Side-chain swaps in a minibinder against YybR

The target is YybR, a putative HTH-type transcriptional regulator from Actinomycetes, or possibly one domain of it: MLVLAALTESDYRFNALRRRVDGVSERMLAQTLQTLERDGLIVRTVLETIPPKVEYSLTPLGREVGSRLTDLIELIEGSMPAVLEARAEHDAR

The starting design is an 89-residue minibinder: MTYEELYDEFFERNRGKSAREILREMAREVRRIMSPNPRAAEAAAAFIEEYAREVPPDEPPSSHKGELFLTIGFSILAYVHFFYPRYNQ

The two are predicted to dock like this:
Amino acid sequence: MLVLAALTESDYRFNALRRRVDGVSERMLAQTLQTLERDGLIVRTVLETIPPKVEYSLTPLGREVGSRLTDLIELIEGSMPAVLEARAEHDAR
Amino acid sequence: MTYEELYDEFFERNRGKSAREILREMAREVRRIMSPNPRAAEAAAAFIEEYAREVPPDEPPSSHKGELFLTIGFSILAYVHFFYPRYNQ
Repeated sequence: MLVLAALTESDYRFNALRRRVDGVSERMLAQTLQTLERDGLIVRTVLETIPPKVEYSLTPLGREVGSRLTDLIELIEGSMPAVLEARAEHDAR
Repeated sequence: MTYEELYDEFFERNRGKSAREILREMAREVRRIMSPNPRAAEAAAAFIEEYAREVPPDEPPSSHKGELFLTIGFSILAYVHFFYPRYNQ
């Protein structure tokens, strides 16, 4: 699942977001968040400085894009069991 | 291959093209990778092509609008390439 799609569900701190987004490494997630912040799709908010607590949330533009990405992901993931079944039957011939 | 290698190879292969042309190449690549799942392939490609239609035909990839749409398109391409493992393994 894409980072933007996860953030449409709620705001997340880094580790919670990493657990929500399957298969993403810590390095890749940090890189993605930096890019999304630079492009104006998310906001990084420092809630506390000691201990540091940081939260990520969508901008209005980020929410628009994230909503559309969520719809796409649901379509892709919802169609895969049938496709995998068909491929397995074909390959077994 | 790494995220950075995919990025560098893709944009090197497409240098000199407009943002719209690059988005269409992203859609084409997504179709190729997802060809075993044709319904999902078309949905992902159509999503990117919708952004291609919204960008002006000669918009440079380095402009603010170009960069924004290319970031969205490349995020989908990267998702398909790296985060689609349950379909590509």

The site is largely helical and hydrophobic. At the start, binder helices 3 and 4 cover the target's Leu69, Leu72, Ile76 and Met80, while binder Glu50 forms a salt bridge with target Arg68. Every structure and outcome here is computed, not measured. All swaps are in the binder, and each mutant is built from and compared with the current lead, initially the starting design.

What happens when F47M, I76R and F83D are made together?

Prediction: The modelled interface deteriorates sharply, and no reliable pose emerges. In the lead, binder Phe47 and Ile76 both rest on target Leu69 and Leu72, while binder Phe83 only grazes target Asp22. Burying arginine among leucines is probably costly, but no swap is tested alone. All three are dropped.

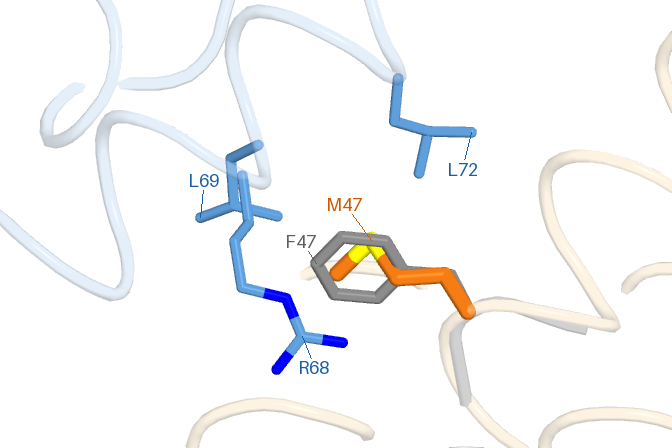
F47M overlaid on the earlier pose near target Arg68, Leu69 and Leu72, with the old side chain gray, the new one orange and target residues blue. These views use one predicted model apiece and draw its polar contacts as dashes; the text follows the consensus of the predictions, so the two can differ.

What does N37Q do in the loop before helix 3?

Prediction: Computed binding stays about level. The longer amide trades contact with target Val83 for Ser79. Elsewhere, binder Glu4 gains a salt bridge to target Arg27 and binder His64 a hydrogen bond to target Asp39, without net benefit. The lead keeps Asn37.

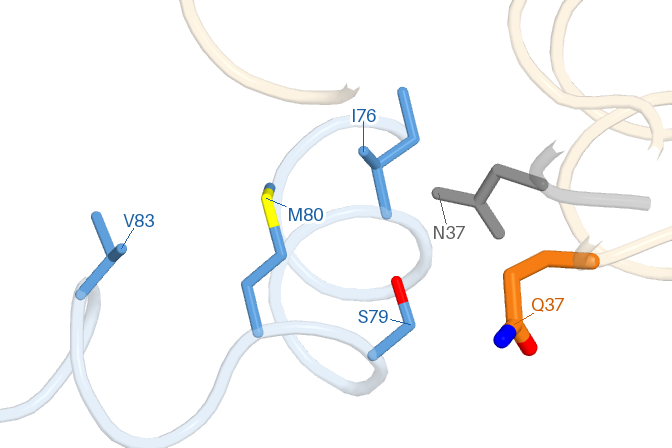
N37Q beside target Ile76, Ser79, Met80 and Val83.

How does S75Q, in helix 4, fare?

Prediction: The modelled interface improves. Serine hardly reaches target Leu2, whereas glutamine lies against Leu2 and Val3 and hydrogen-bonds to the Val3 backbone. Its length and polar tip seem to suit this spot. Binder Glu4 and Tyr7 also engage target Arg27 and Gln31, respectively. This mutant becomes the current lead.

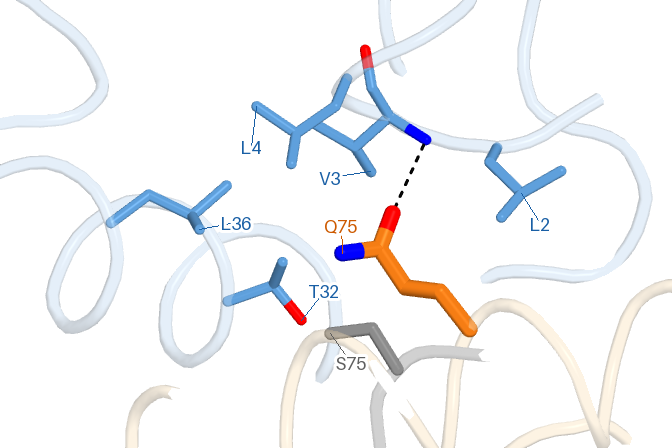
S75Q among target Leu2, Val3, Leu4, Thr32 and Leu36.

What about Q75I at the same position?

Prediction: Predicted affinity decreases. Isoleucine still meets target Leu2, but loses Val3 and has no side-chain group for the backbone hydrogen bond. Hydrophobic contact alone appears insufficient here, so Gln75 stays.

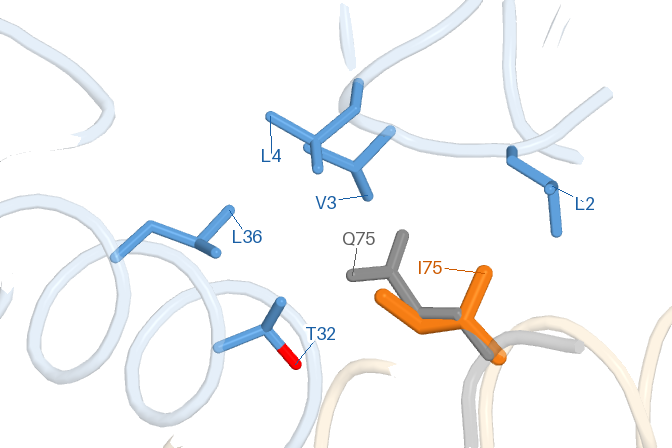
Q75I with target Leu2, Val3, Leu4, Thr32 and Leu36.

What follows from combining T71S, Y84L and N88D?

Prediction: Computed binding goes down. Binder Thr71 sits against target Thr32, which serine only brushes. Binder Tyr84 covers target Ile76 and Met80, whereas leucine finds no lasting contact, and the new Asp88 merely skims Met80. Thinner packing is a plausible cause, though the blame cannot be divided. The lead is unchanged.

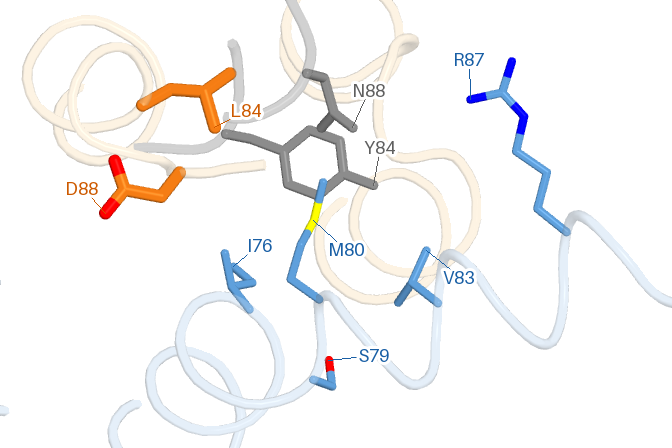
Y84L and N88D near target Ile76, Ser79, Met80, Val83 and Arg87.

How does the design respond to Y3A, F47H and Y87R?

Prediction: The modelled interface deteriorates. Alanine gives up most of binder Tyr3's contact with target Gly23, Val24 and Met28. Histidine keeps target Leu72 but loses Arg68 and Leu69, and arginine leaves target Met80 and Leu84, where binder Tyr87 lay. Any of these losses could matter, and none of the swaps is kept.

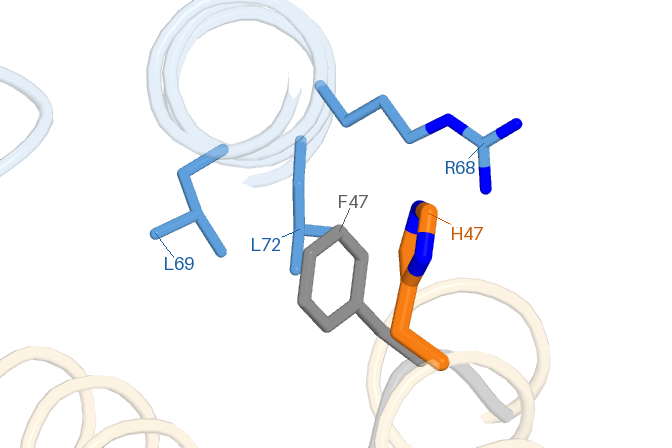
F47H facing target Arg68, Leu69 and Leu72.

What is the effect of Y3M, in helix 1?

Prediction: Predicted affinity is essentially unchanged. Methionine misses target Gly23 but retains Val24 and Met28, suggesting that a long hydrophobic chain can stand in for the ring. The lead retains Tyr3.

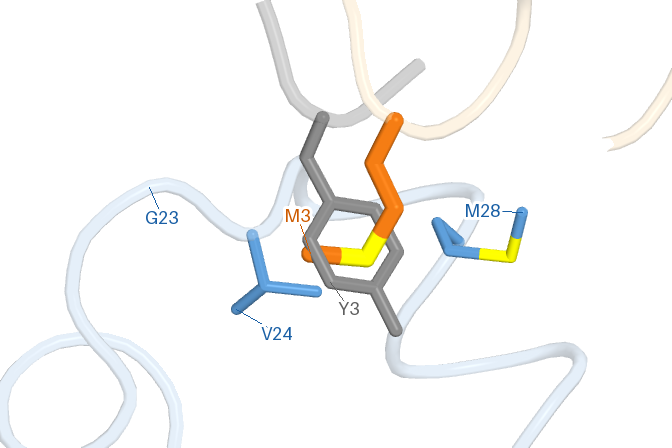
Y3M next to target Gly23, Val24 and Met28.

And Y87F, at the end of helix 4?

Prediction: Computed binding holds about steady. Phenylalanine stays on target Met80, although contact with Leu84 lapses. The hydroxyl seems dispensable in this design, but with no gain, Tyr87 remains.

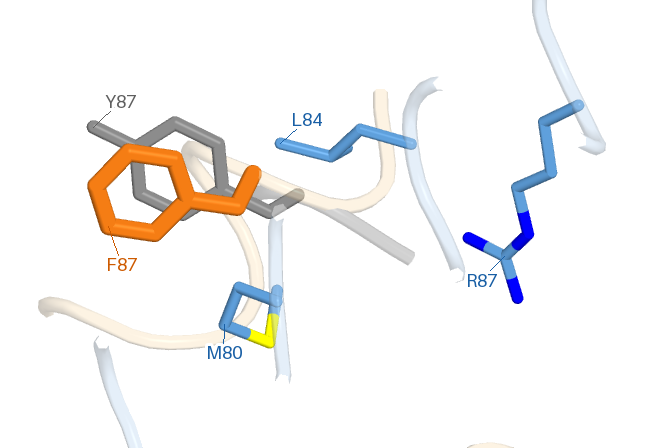
Y87F near target Met80, Leu84 and Arg87.

What do H64S, T71L and Q75S do together along helix 4?

Prediction: Predicted affinity decreases. Ser64 loses the histidine's hydrogen bond to target Arg38, while Leu71 extends its contact from target Thr32 to Thr35 and Leu36. Ser75 bonds to the backbone of target Met1 instead of Val3. Since this reverses an earlier gain, it is a likely contributor. The mutant is set aside.

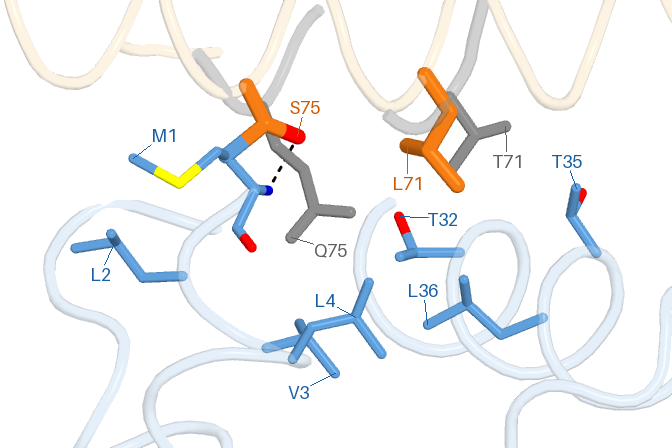
Q75S and T71L with target Met1, Leu2, Val3, Leu4, Thr32, Thr35 and Leu36.

Where do Y3I, E67F and N88W take the design?

Prediction: Computed binding goes down steeply, with no trustworthy pose. In the lead, binder Tyr3 covers target Gly23, Val24 and Met28, and binder Asn88 has no stable partner. Binder Glu67 forms a salt bridge with target Arg38, which phenylalanine cannot do. This mutant cannot separate the effects, and the lead stands.

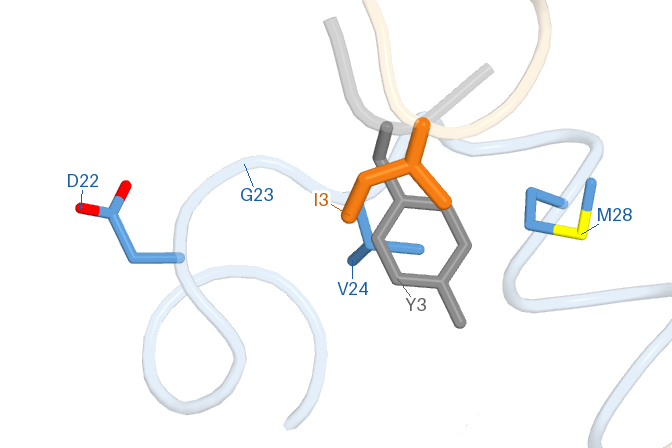
Y3I by target Asp22, Gly23, Val24 and Met28.

What comes of V80Y, Y84R and Q89D?

Prediction: The modelled interface deteriorates. Binder Tyr80 reaches target Ile76 more fully than valine does, but binder Arg84 abandons Ile76 and Met80. Position 89 has no lasting contact either way. Both mutants lacking Tyr84 fare poorly, hinting that its ring matters, although each carries other swaps. These three are discarded.

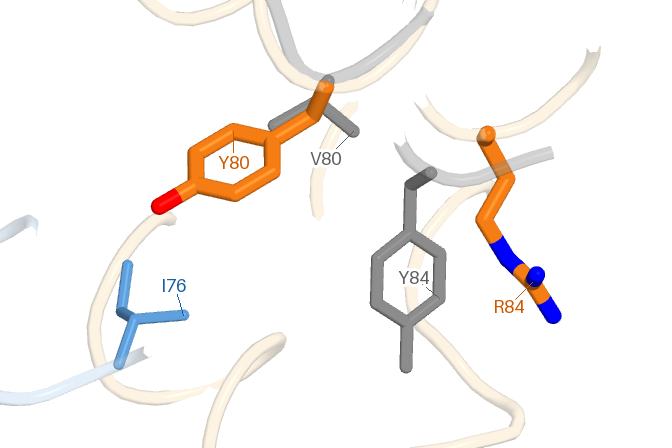
Y84R and V80Y around target Ile76, with the old binder overlaid on the new pose.

How does A43W, in helix 3, turn out?

Prediction: Predicted affinity decreases. Alanine lightly touches target Leu72 and Leu75, while tryptophan presses on Leu75. The contacts do not explain the decline, though the ring may be too bulky here. Ala43 stays.

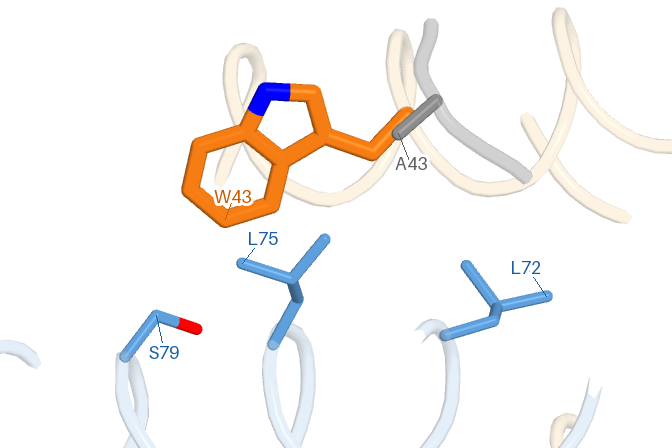
A43W beside target Leu72, Leu75 and Ser79.

What does P36D do in the loop after helix 2?

Prediction: Computed binding goes up substantially. Proline has no regular partner, whereas aspartate forms a salt bridge with target Arg87. Nearby, binder Asn37, Arg39 and Ala40 settle against target Val83, Leu75 and Ile76, respectively, although binder Tyr84 slips off Ile76. The charge pair plausibly anchors this edge of the interface. This is the new lead.

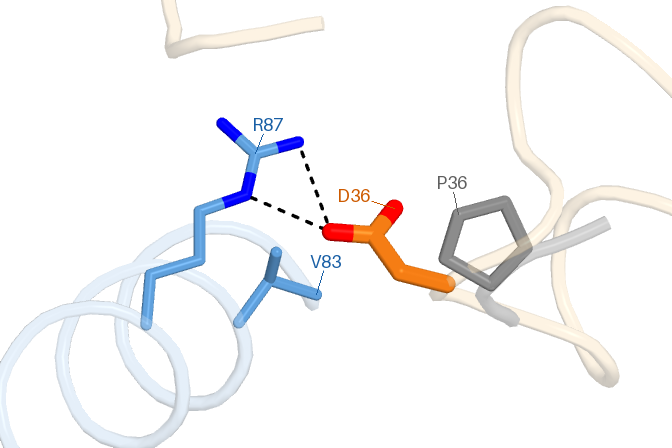
P36D with target Val83 and Arg87.

How does Q75R compare with this lead?

Prediction: Predicted affinity decreases greatly, and the complex cannot be modelled with confidence. Glutamine touches target Leu2 and bonds to the Val3 backbone. Arginine can also donate hydrogen bonds, but its size and charge probably fit poorly in these largely nonpolar surroundings. Gln75 is retained.

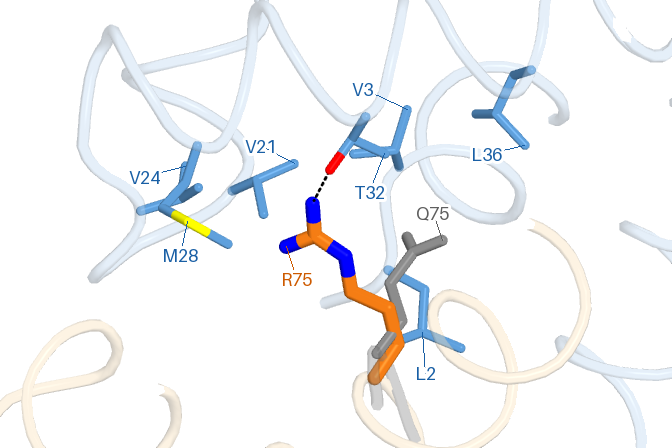
Q75R amid target Leu2, Val3, Val21, Val24, Met28, Thr32 and Leu36.

What does N88W do by itself in the binder's tail?

Prediction: The modelled interface deteriorates severely. Tryptophan lies on target Val83, Leu84 and Arg87, where asparagine has no steady hold, while binder Gln75 loses target Leu2. Those contacts hardly account for so large a drop. The swap is rejected, and it may also have contributed to the decline of the earlier mutant containing it.

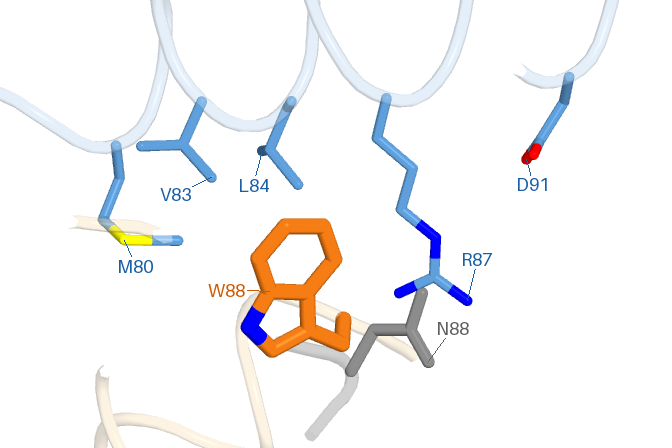
N88W near target Met80, Val83, Leu84, Arg87 and Asp91.

What results from Y7H, F82M and P85D?

Prediction: Predicted affinity increases. In helix 1, His7 rests on target Met28 as tyrosine does. In helix 4, Met82 gains only a glancing contact with target Asp22, and Asp85, like proline, has no steady partner. Binder Asn88 gains a hydrogen bond to target Arg87. Removing proline might ease the helix, but no swap can be credited individually. All three enter the lead.

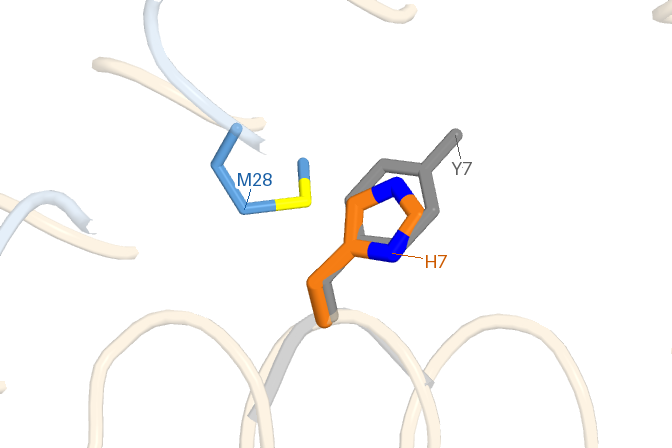
Y7H against target Met28.

What does R39K do in helix 3?

Prediction: Computed binding barely moves. Both positively charged side chains only skim target Leu75, so the exchange alters little. The lead keeps Arg39.

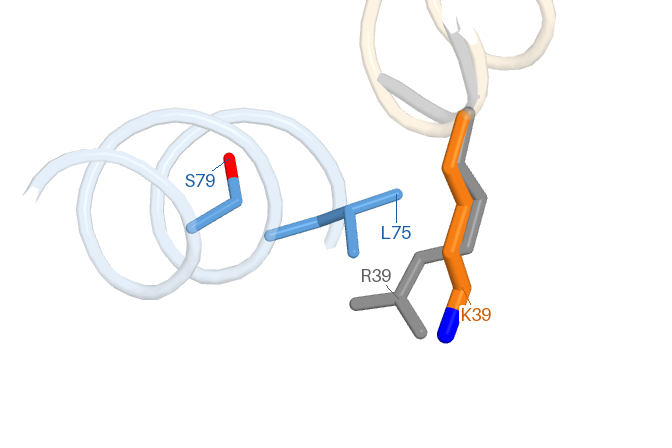
R39K near target Leu75 and Ser79.

The best design overall carries S75Q, P36D, Y7H, F82M and P85D, and its confidently modelled interface is predicted to be far better than the starting one: MTYEELHDEFFERNRGKSAREILREMAREVRRIMSDNPRAAEAAAAFIEEYAREVPPDEPPSSHKGELFLTIGFQILAYVHMFYDRYNQ

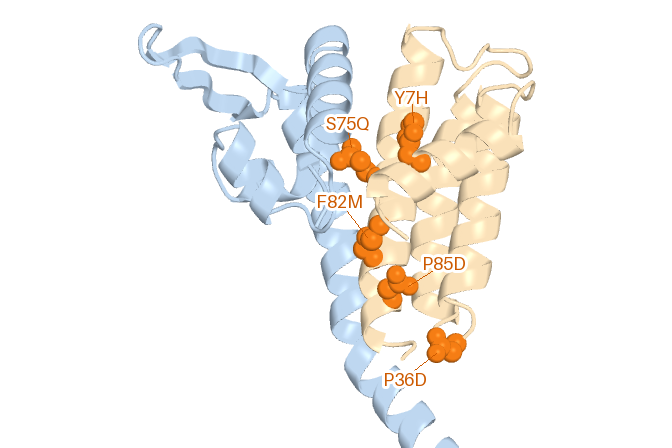
The final complex, with the target pale blue, the binder pale orange and side chains that differ from the start as orange spheres.

Against this target, the predictions favor a hydrophobic center with well-placed polar partners around it. Binder Phe47 and Ile76 cover target Leu69 and Leu72, while the rings of binder Tyr79, Phe83, Tyr84 and Tyr87 span the target surface from Ile73 to Leu84. Binder position 87 accepts tyrosine or phenylalanine, and position 3 accepts tyrosine or methionine against target Val24 and Met28.

The clearest single-swap gains come from binder Gln75, which bonds to the target's Val3 backbone, and binder Asp36, which pairs with target Arg87. Acidic side chains meet other target arginines too: binder Glu4 and Asp8 pair with Arg27, Glu67 with Arg38, and Glu50 with Arg68.

The predictions argue against isoleucine or arginine at binder position 75, and against tryptophan at 43 or 88, even where it adds contact. On the weaker evidence of combined swaps, they also discourage shrinking the aromatic side chains at the interface or placing charges on the target's hydrophobic center.